Side-chain swaps in a minibinder against Digenea nucleoside-diphosphate kinase

Target, nucleoside-diphosphate kinase from Digenea: MKFNICFVLGGPGAGKGTVCQQIVKEYGFVHLSAGELLRQARDSPGSEFASEIQEHMKNGTIVPAEITCGLLYQAMRKNSENANCTNFLVDGFPRNDENRLCWEKDLGPHTILKNVIVLDCPDDVSFDLLLYH

Starting 64-residue binder: DSDFLRSIINYGLEGSGYTTIIFYEQKTKKFFSVTFDENGKLVKITAKNERLRKRAERIVKKLQ

Computed backbone of the complex, before any changes:
């Protein structure tokens, strides 16, 4: 079985959570926030990744994409098993091409990308930063 | 700087053959979208009014 994925792209602007909540309510997606999953894993006693995540967040360095992909997949499987959910709105990941390549490698066999949502795209040349990265 | 969004579009096309990019305009709380085929060719624009359609057209023009 493959999960249907919608990526949410855009900066950490105001209203991102509100828009995601509206989409989840209207279309029946399960919302997965990469940042929230990382914080939950960071704060889970006995988690084998908790120390590594804590160290990266403390130092302001990037958590390896493989950890984030693993947390996302674990959350998808859990939601599928517990609530028959197969449609996921993923926000906060991918953020760059390295993230996309990791997703394609690790989650590509288990997922189908259906849509991409781009939040608050500006009118000017900075569209190149959002559309053509 | 990478062509990150283009790489996401290409990834989606490999899996489904069509990729729809949905834009959210926060100030007006309106959506509009563009759909590309597996060759990266525009096949559809969905917009409620002419202003949003023109905005979508400007975005598509920059993809070329």
């Amino acid at each position: 079985m493959k999960f249907n994925i919608c990526f949410v792209l855009g900066g950490p602007g105001a209203g991102k959570g509100t828009v995601c909540q509206q989409i989840v309510k209207e279309y029946g997606f399960v919302h997965l926030s990469a940042g929230e999953l990382l914080r939950q894993a960071r704060d889970s006693p006995g988690s084998e990744f908790a120390s590594e995540i804590q160290e990266h967040m403390k130092n302001g360095t990037i958590v390896p994409a493989e950890i984030t992909c693993g947390l996302l997949y674990q959350a998808m499987r859990k939601n599928s098993e517990n609530a028959n959910c197969t449609n996921f709105l993923v926000d906060g990941f991918p953020r760059n091409d390295e993230n996309r390549l990791c997703w394609e490698k690790d989650l590509g066999p288990h997922t189908i990308l259906k849509n991409v949502i781009v939040l608050d795209c500006p009118d000017d040349v900075s569209f190149d930063l959002l559309l053509y990265h | 700087d990478s062509d990150f969004l283009r790489s996401i579009i290409n990834y989606g096309l490999e899996g489904s053959g069509y990729t729809t990019i949905i834009f959210y305009e926060q100030k007006t709380k309106k959506f509009f979208s563009v759909t590309f085929d597996e060759n990266g060719k525009l096949v559809k624009i969905t917009a409620k009014n002419e202003r949003l359609r023109k905005r979508a057209e400007r975005i598509v023009k920059k993809l070329q």

All structures and binding effects described here are computed predictions, not measurements.

The binder bearing D3A+R6Q is predicted to engage the target about as tightly as its parent, the starting design. Ala3 gives up Asp3's packing on target Tyr132, and Gln6 loses Arg6's glancing contact with target His133. Both contacts seem dispensable, and the parent stays.

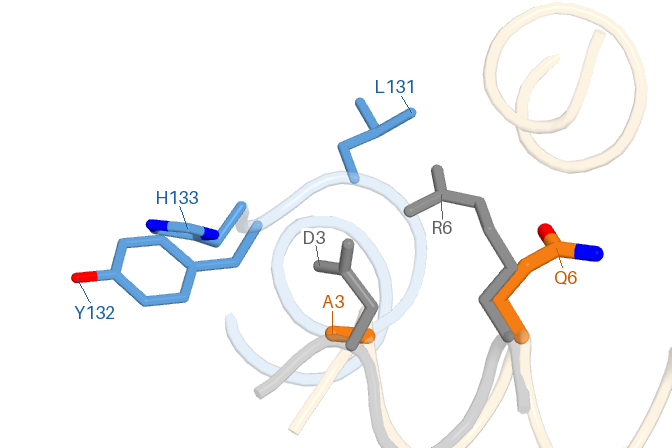
D3A+R6Q near target Tyr132 and His133, with old side chains gray, new ones orange and target residues blue. Here and below, any dashes link polar atoms that lie close in one sampled model; the description keeps to bonds found in a majority of the models.

If the binder undergoes Y24F+Q26R, its complex is expected to form about as readily. Phe24 reproduces Tyr24's packing on target Val19 and Leu119 and its backbone bonds, so the hydroxyl appears unnecessary. Arg26 only brushes target Asp120, where Gln26 packed. The parent is unchanged.

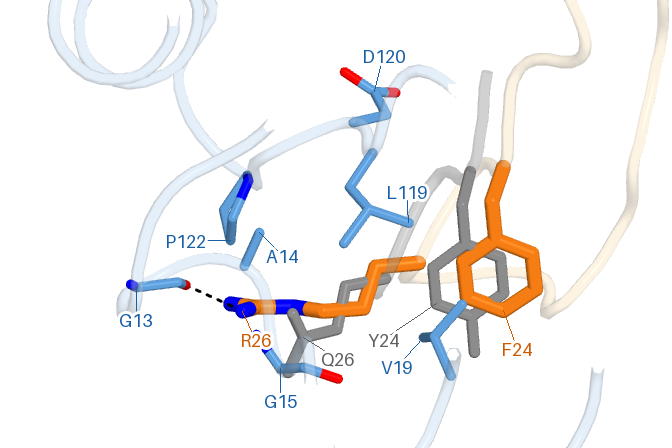
Y24F+Q26R with target Val19, Leu119 and Asp120.

Following D1S+Y24Q, the binder is predicted to bind far more tightly. Gln24 leaves target Val19 but keeps Leu119, and its backbone hydrogen bonds extend to target Cys121, as does Gln26's backbone. Binder Leu5 and Phe23 gain target Phe127, while Ser1 merely grazes Asp97. Longer strand pairing and added nonpolar burial may explain the gain. This mutant becomes the parent.

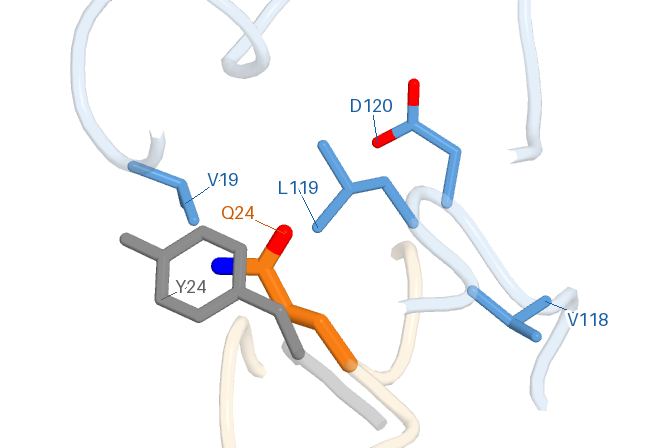
Y24Q with target Val19, Leu119 and Asp120.

G12P+E25R greatly weakens predicted binding and is discarded. In the parent, Gly12 lies lightly against target Leu113 and Glu25 sits near the like-charged Asp123. The mutant cannot be placed reliably. Proline, lacking a backbone NH, may disrupt the binder's first helix, though Arg25 could also contribute.

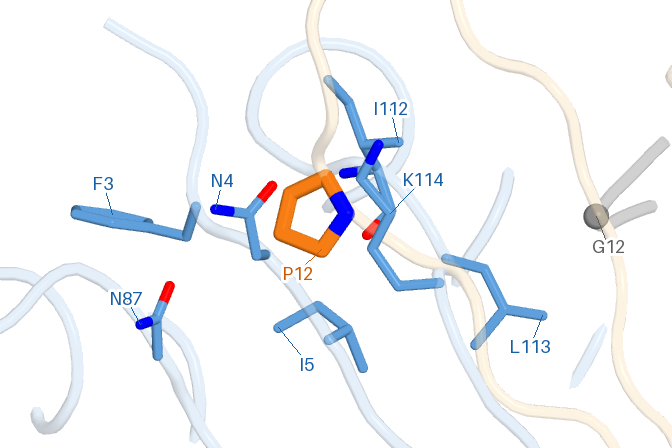
G12P overlaid on the parent's pose, near target Ile112, Leu113 and Lys114.

The F4L+S7A mutant engages the target less tightly in the model and is dropped. Binder Phe4 had covered the target's Pro94–Asp97 loop, and Ser7 had hydrogen-bonded to Asp97 and Arg100. With the ring and hydroxyl gone, the binder docks differently, putting Leu4 against target Asp120 and Pro122.

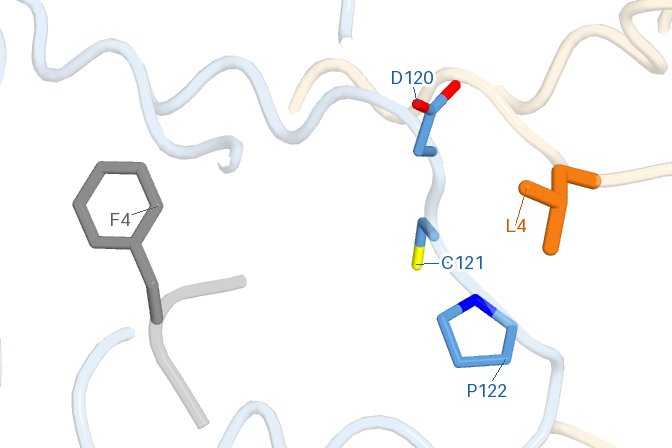
F4L near target Asp120 and Pro122, with the parent overlaid on the new pose.

With Q24L+R55K, the complex is expected to form far less readily, so the parent stands. Leu24 still packs on target Leu119 but loses the backbone bond to Asp120. Lys55 lacks Arg55's salt bridge to target Asp123, and binder Lys29 loses its bridge to Asp120. Poorer pairing with this acidic loop is a plausible cause.

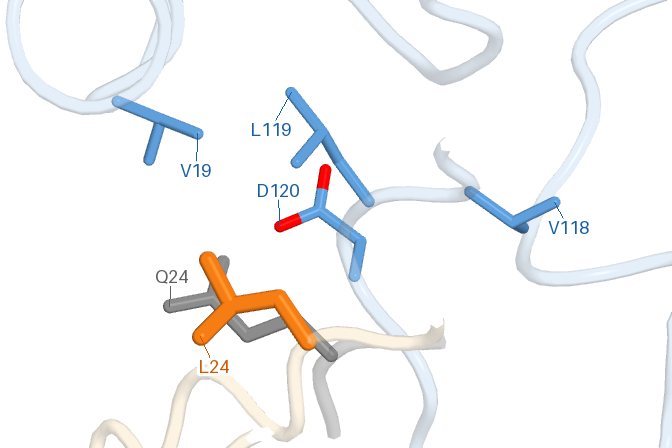
Q24L with target Val118, Leu119 and Asp120.

After F4Y+Q24Y, the binder is predicted to bind less tightly, and neither swap is kept. The pose shifts: Tyr4 finds no stable partner, and binder Ile8 leaves target Phe7 and Arg100. Tyr24 lacks Gln24's backbone bond to target Cys121. Both the helix and the strand thus lose contacts.

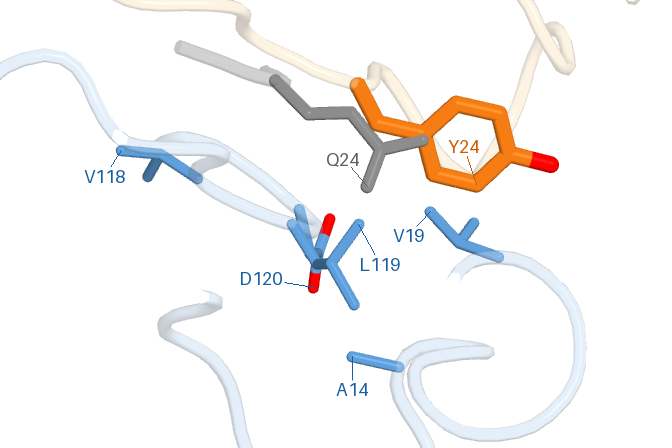
Q24Y with target Val19, Leu119 and Asp120.

F4Y+Q26D leaves predicted binding about as it is, and the parent remains. Tyr4 retains only target Leu131, binder Ser7 loses its bond to Asp97, and Asp26 approaches the like-charged target Asp120. Binder Thr19 gains a hydrogen bond to the target's Leu113 backbone, but the contacts do not clearly explain this tolerance.

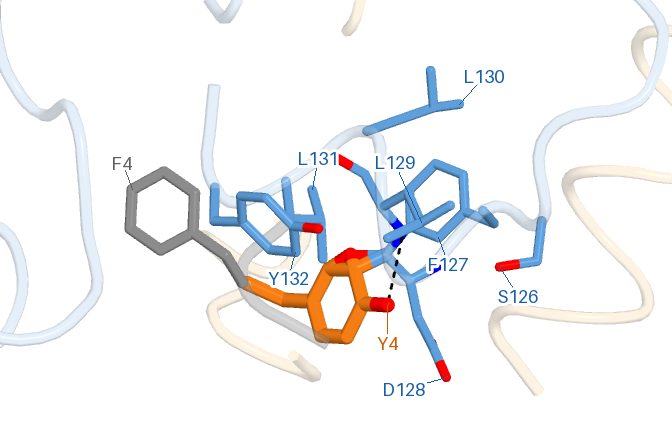
F4Y near target Phe127 and Leu131.

The binder bearing F4L+Q24Y is predicted to engage the target far less tightly and is set aside. Leu4 reaches target Asn96, Asp97 and Phe127 but misses Pro94 and Arg95. Tyr24 regains target Val19, while the backbone bonds to Cys121 and binder Lys29's salt bridge disappear. Either set of losses could contribute.

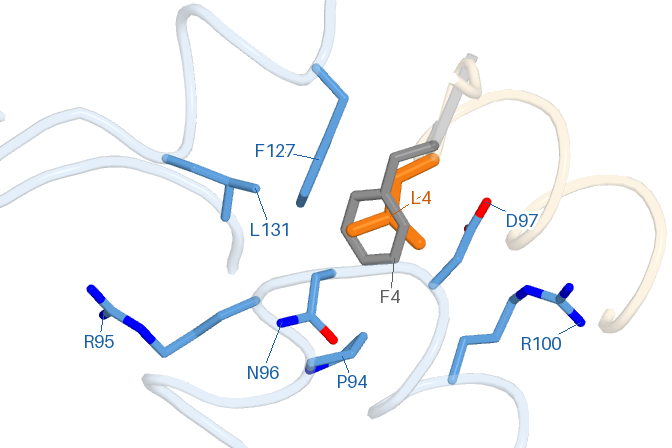
F4L with target Asn96, Asp97 and Phe127.

If the binder undergoes S2A+Q26N, its complex is expected to form less readily, so the parent is retained. Ala2 skims target Tyr132, where Ser2 had no lasting contact. The shorter Asn26 loses target Pro122, but so did the tolerated Asp26, leaving the decline unexplained.

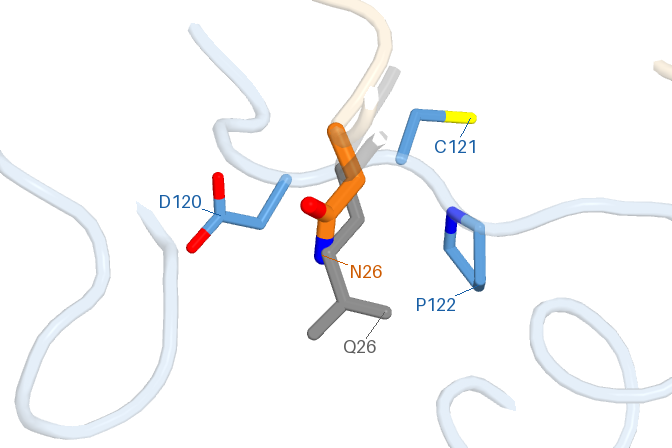
Q26N with target Asp120, Cys121 and Pro122.

Following L5I+I22Q, modelled binding is far weaker, and the mutant is abandoned. Binder Leu5 had packed on target Val118 and Phe127, while Ile22 had packed on Ile117 and paired with Val116 and Val118. No dependable pose emerges. Polar glutamine may suit this greasy strand poorly, and β-branched isoleucine may unsettle the helix.

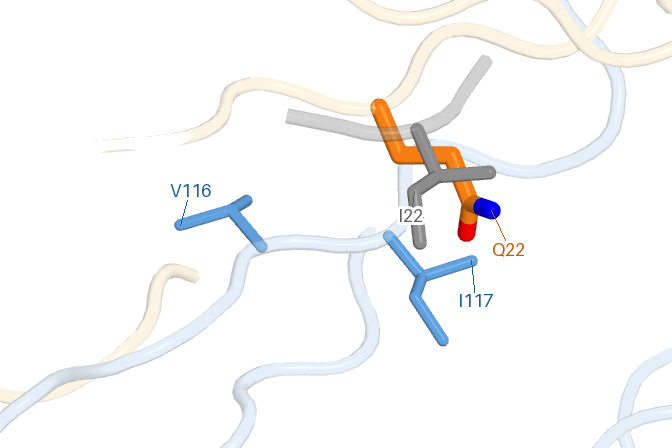
I22Q overlaid on the parent's pose, beside target Val116 and Ile117.

I21V+Q24F strengthens predicted binding and gives the new parent. Phe24 spans target Val19 and Leu119, and binder Phe4 gains target Leu9, although the smaller Val21 loosens on Val116 and the backbone bonds to Cys121 vanish. Nonpolar burial may compensate. Yet Phe24 brought no gain alongside Q26R earlier, so context or Val21 may matter.

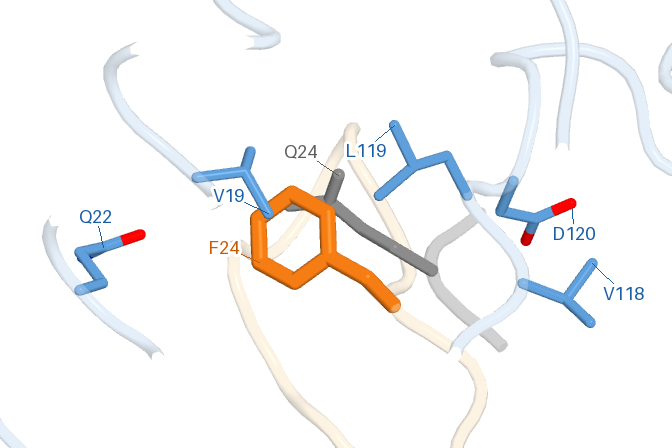
Q24F with target Val19, Gln22 and Leu119.

The F4L+Y11K mutant engages the target far less tightly by prediction and is not pursued. It removes Phe4's ring from target Leu9 and the Pro94 loop, and Tyr11's from Trp103, Glu104 and Leu113, along with a hydrogen bond to Trp103. No trustworthy pose remains, suggesting that these aromatics help seat the helix.

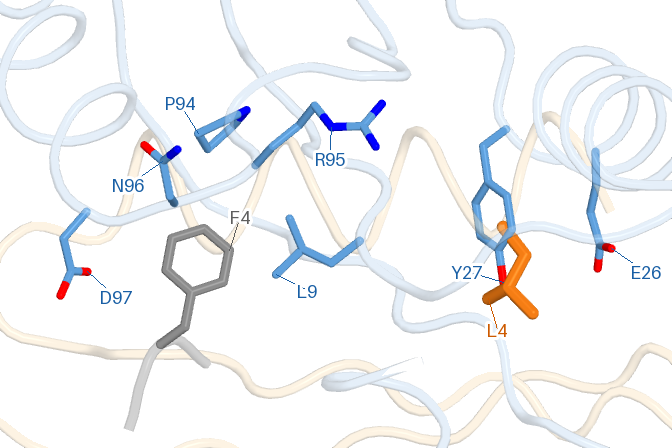
F4L overlaid on the parent's pose, near target Leu9 and Pro94–Asp97.

With F24W+E25L, the complex is expected to form less readily, and the parent stays. Trp24 keeps Phe24's contacts, including target Val19 and Leu119, while Leu25 brushes target Cys121 instead of Asp120. Such similar contacts offer no clear reason for the loss.

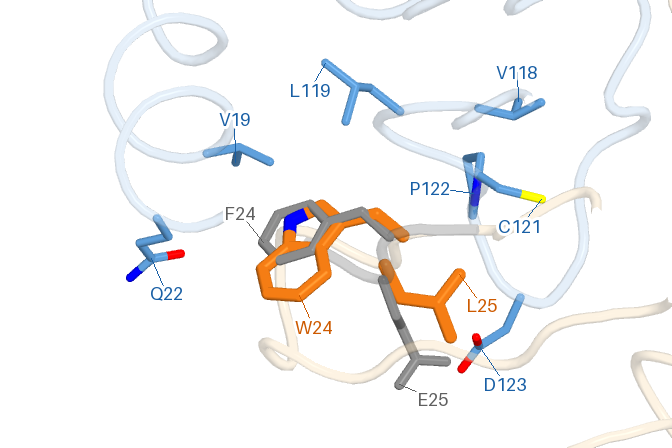
F24W+E25L with target Val19, Leu119 and Cys121.

After I8M+Y18I, the binder is predicted to bind far less tightly, and the swaps are discarded. Met8 keeps target Phe7 and Arg100 and adds Pro94, but loses Leu9 and Val116. Position 18 stays peripheral, though binder Thr20 loses its backbone bond to target Lys114. Flexible methionine may fill the hydrophobic patch less well than isoleucine.

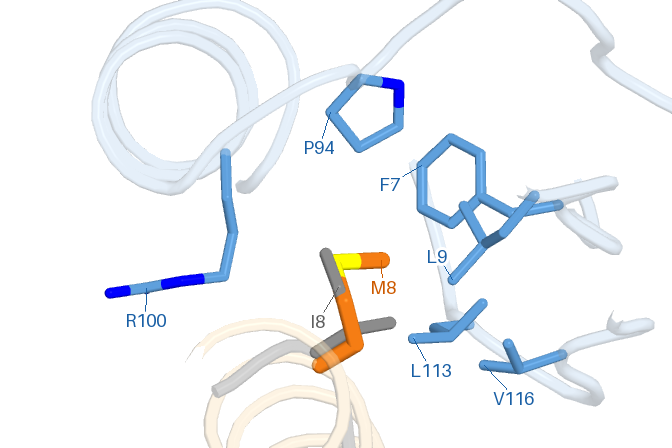
I8M with target Phe7, Leu9, Pro94 and Val116.

T19L+E25N strengthens computed binding, and this mutant becomes the parent. Thr19 made only slight contact, whereas Leu19 packs along target Leu113, Lys114 and Asn115. Asn25 touches the target lightly but removes a negative charge near Asp120 and Asp123, and binder Gln26 gains target Val19 and Leu119. Both fuller packing and reduced repulsion could help.

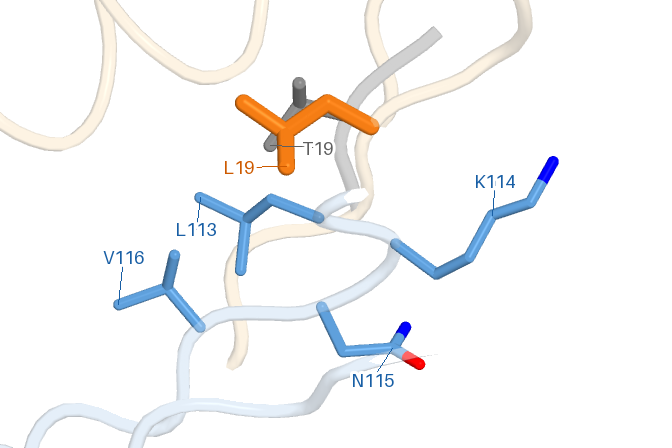
T19L with target Leu113, Lys114 and Asn115.

The binder bearing F4D+L19Q is predicted to engage the target far less tightly and is dropped. The pose shifts, Asp4 leaves the target's Pro94–Asp97 loop, and binder Ser7 loses both Asp97 and Arg100. Gln19 keeps target Leu113 but not Lys114 or Asn115. A carboxylate is probably a poor substitute for a ring beside target Asp97.

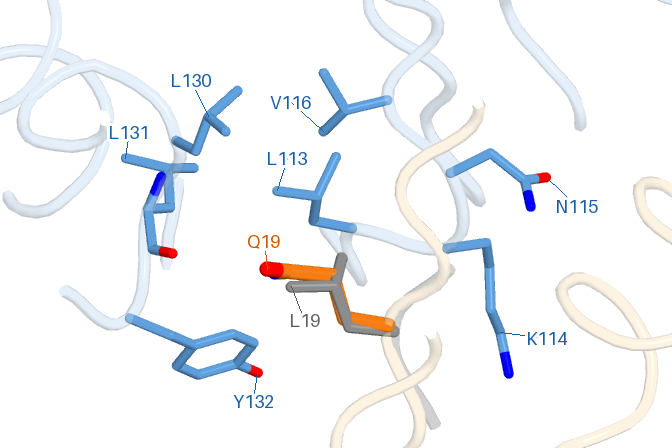
L19Q near target Leu113, Lys114 and Tyr132.

If the binder undergoes S2V+D3E, its complex is expected to form about as readily, so the parent stands. Val2 packs on target Phe127, where Ser2 met Leu131, and position 3 remains unengaged. The pose shifts and binder Ile8 loses target Val116, without evident net cost.

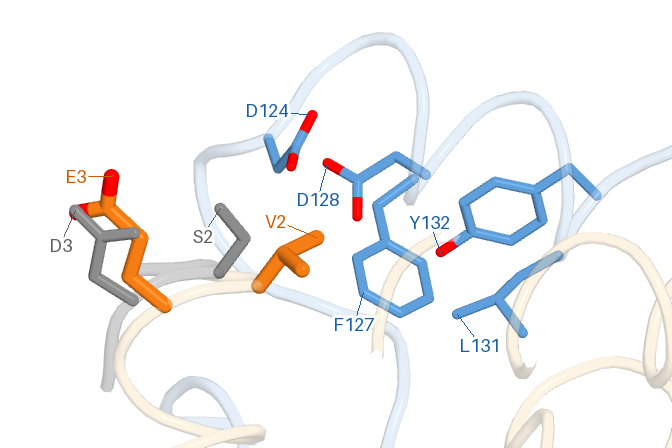
S2V+D3E near target Phe127 and Leu131.

The best design carries D1S+T19L+I21V+Y24F+E25N and is predicted to bind far more tightly than the start, with a confidently modelled interface.

Final binder: SSDFLRSIINYGLEGSGYLTVIFFNQKTKKFFSVTFDENGKLVKITAKNERLRKRAERIVKKLQ

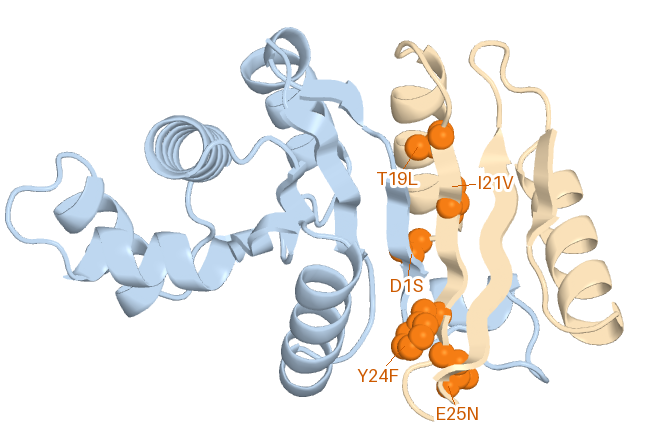
The final complex, target pale blue and binder pale orange, with side chains that differ from the start as orange spheres.

The predictions favor a binder strand, residues 20–24, that pairs backbone to backbone with target Lys114–Asp120 and covers it with nonpolar side chains: Leu19 on Leu113–Asn115, Val21 on Val116, Ile22 on Ile117, Phe23 on Val118 and Phe127, and Phe24 on Val19 and Leu119. Glutamine also serves at position 24, with longer backbone pairing. On the binder's first helix, they favor aromatic Phe4 against the target's Pro94 loop, hydrophobic Leu5 on Val118 and Ile8 on Phe7 and Leu9, Ser7's hydroxyl toward Asp97 and Arg100, and Tyr11 on Trp103. The target's acidic Asp120–Asp123 loop appears to suit a neutral, polar binder residue 25 and Arg55, while binder positions 3 and 6 look permissive.

The predictions disfavor mutants carrying leucine or aspartate at binder position 4, methionine at 8, lysine at 11 or 55, proline at 12, glutamine at 19 or 22, or leucine or tryptophan at 24. Because every swap is tested with a partner, these preferences for individual positions remain inferences.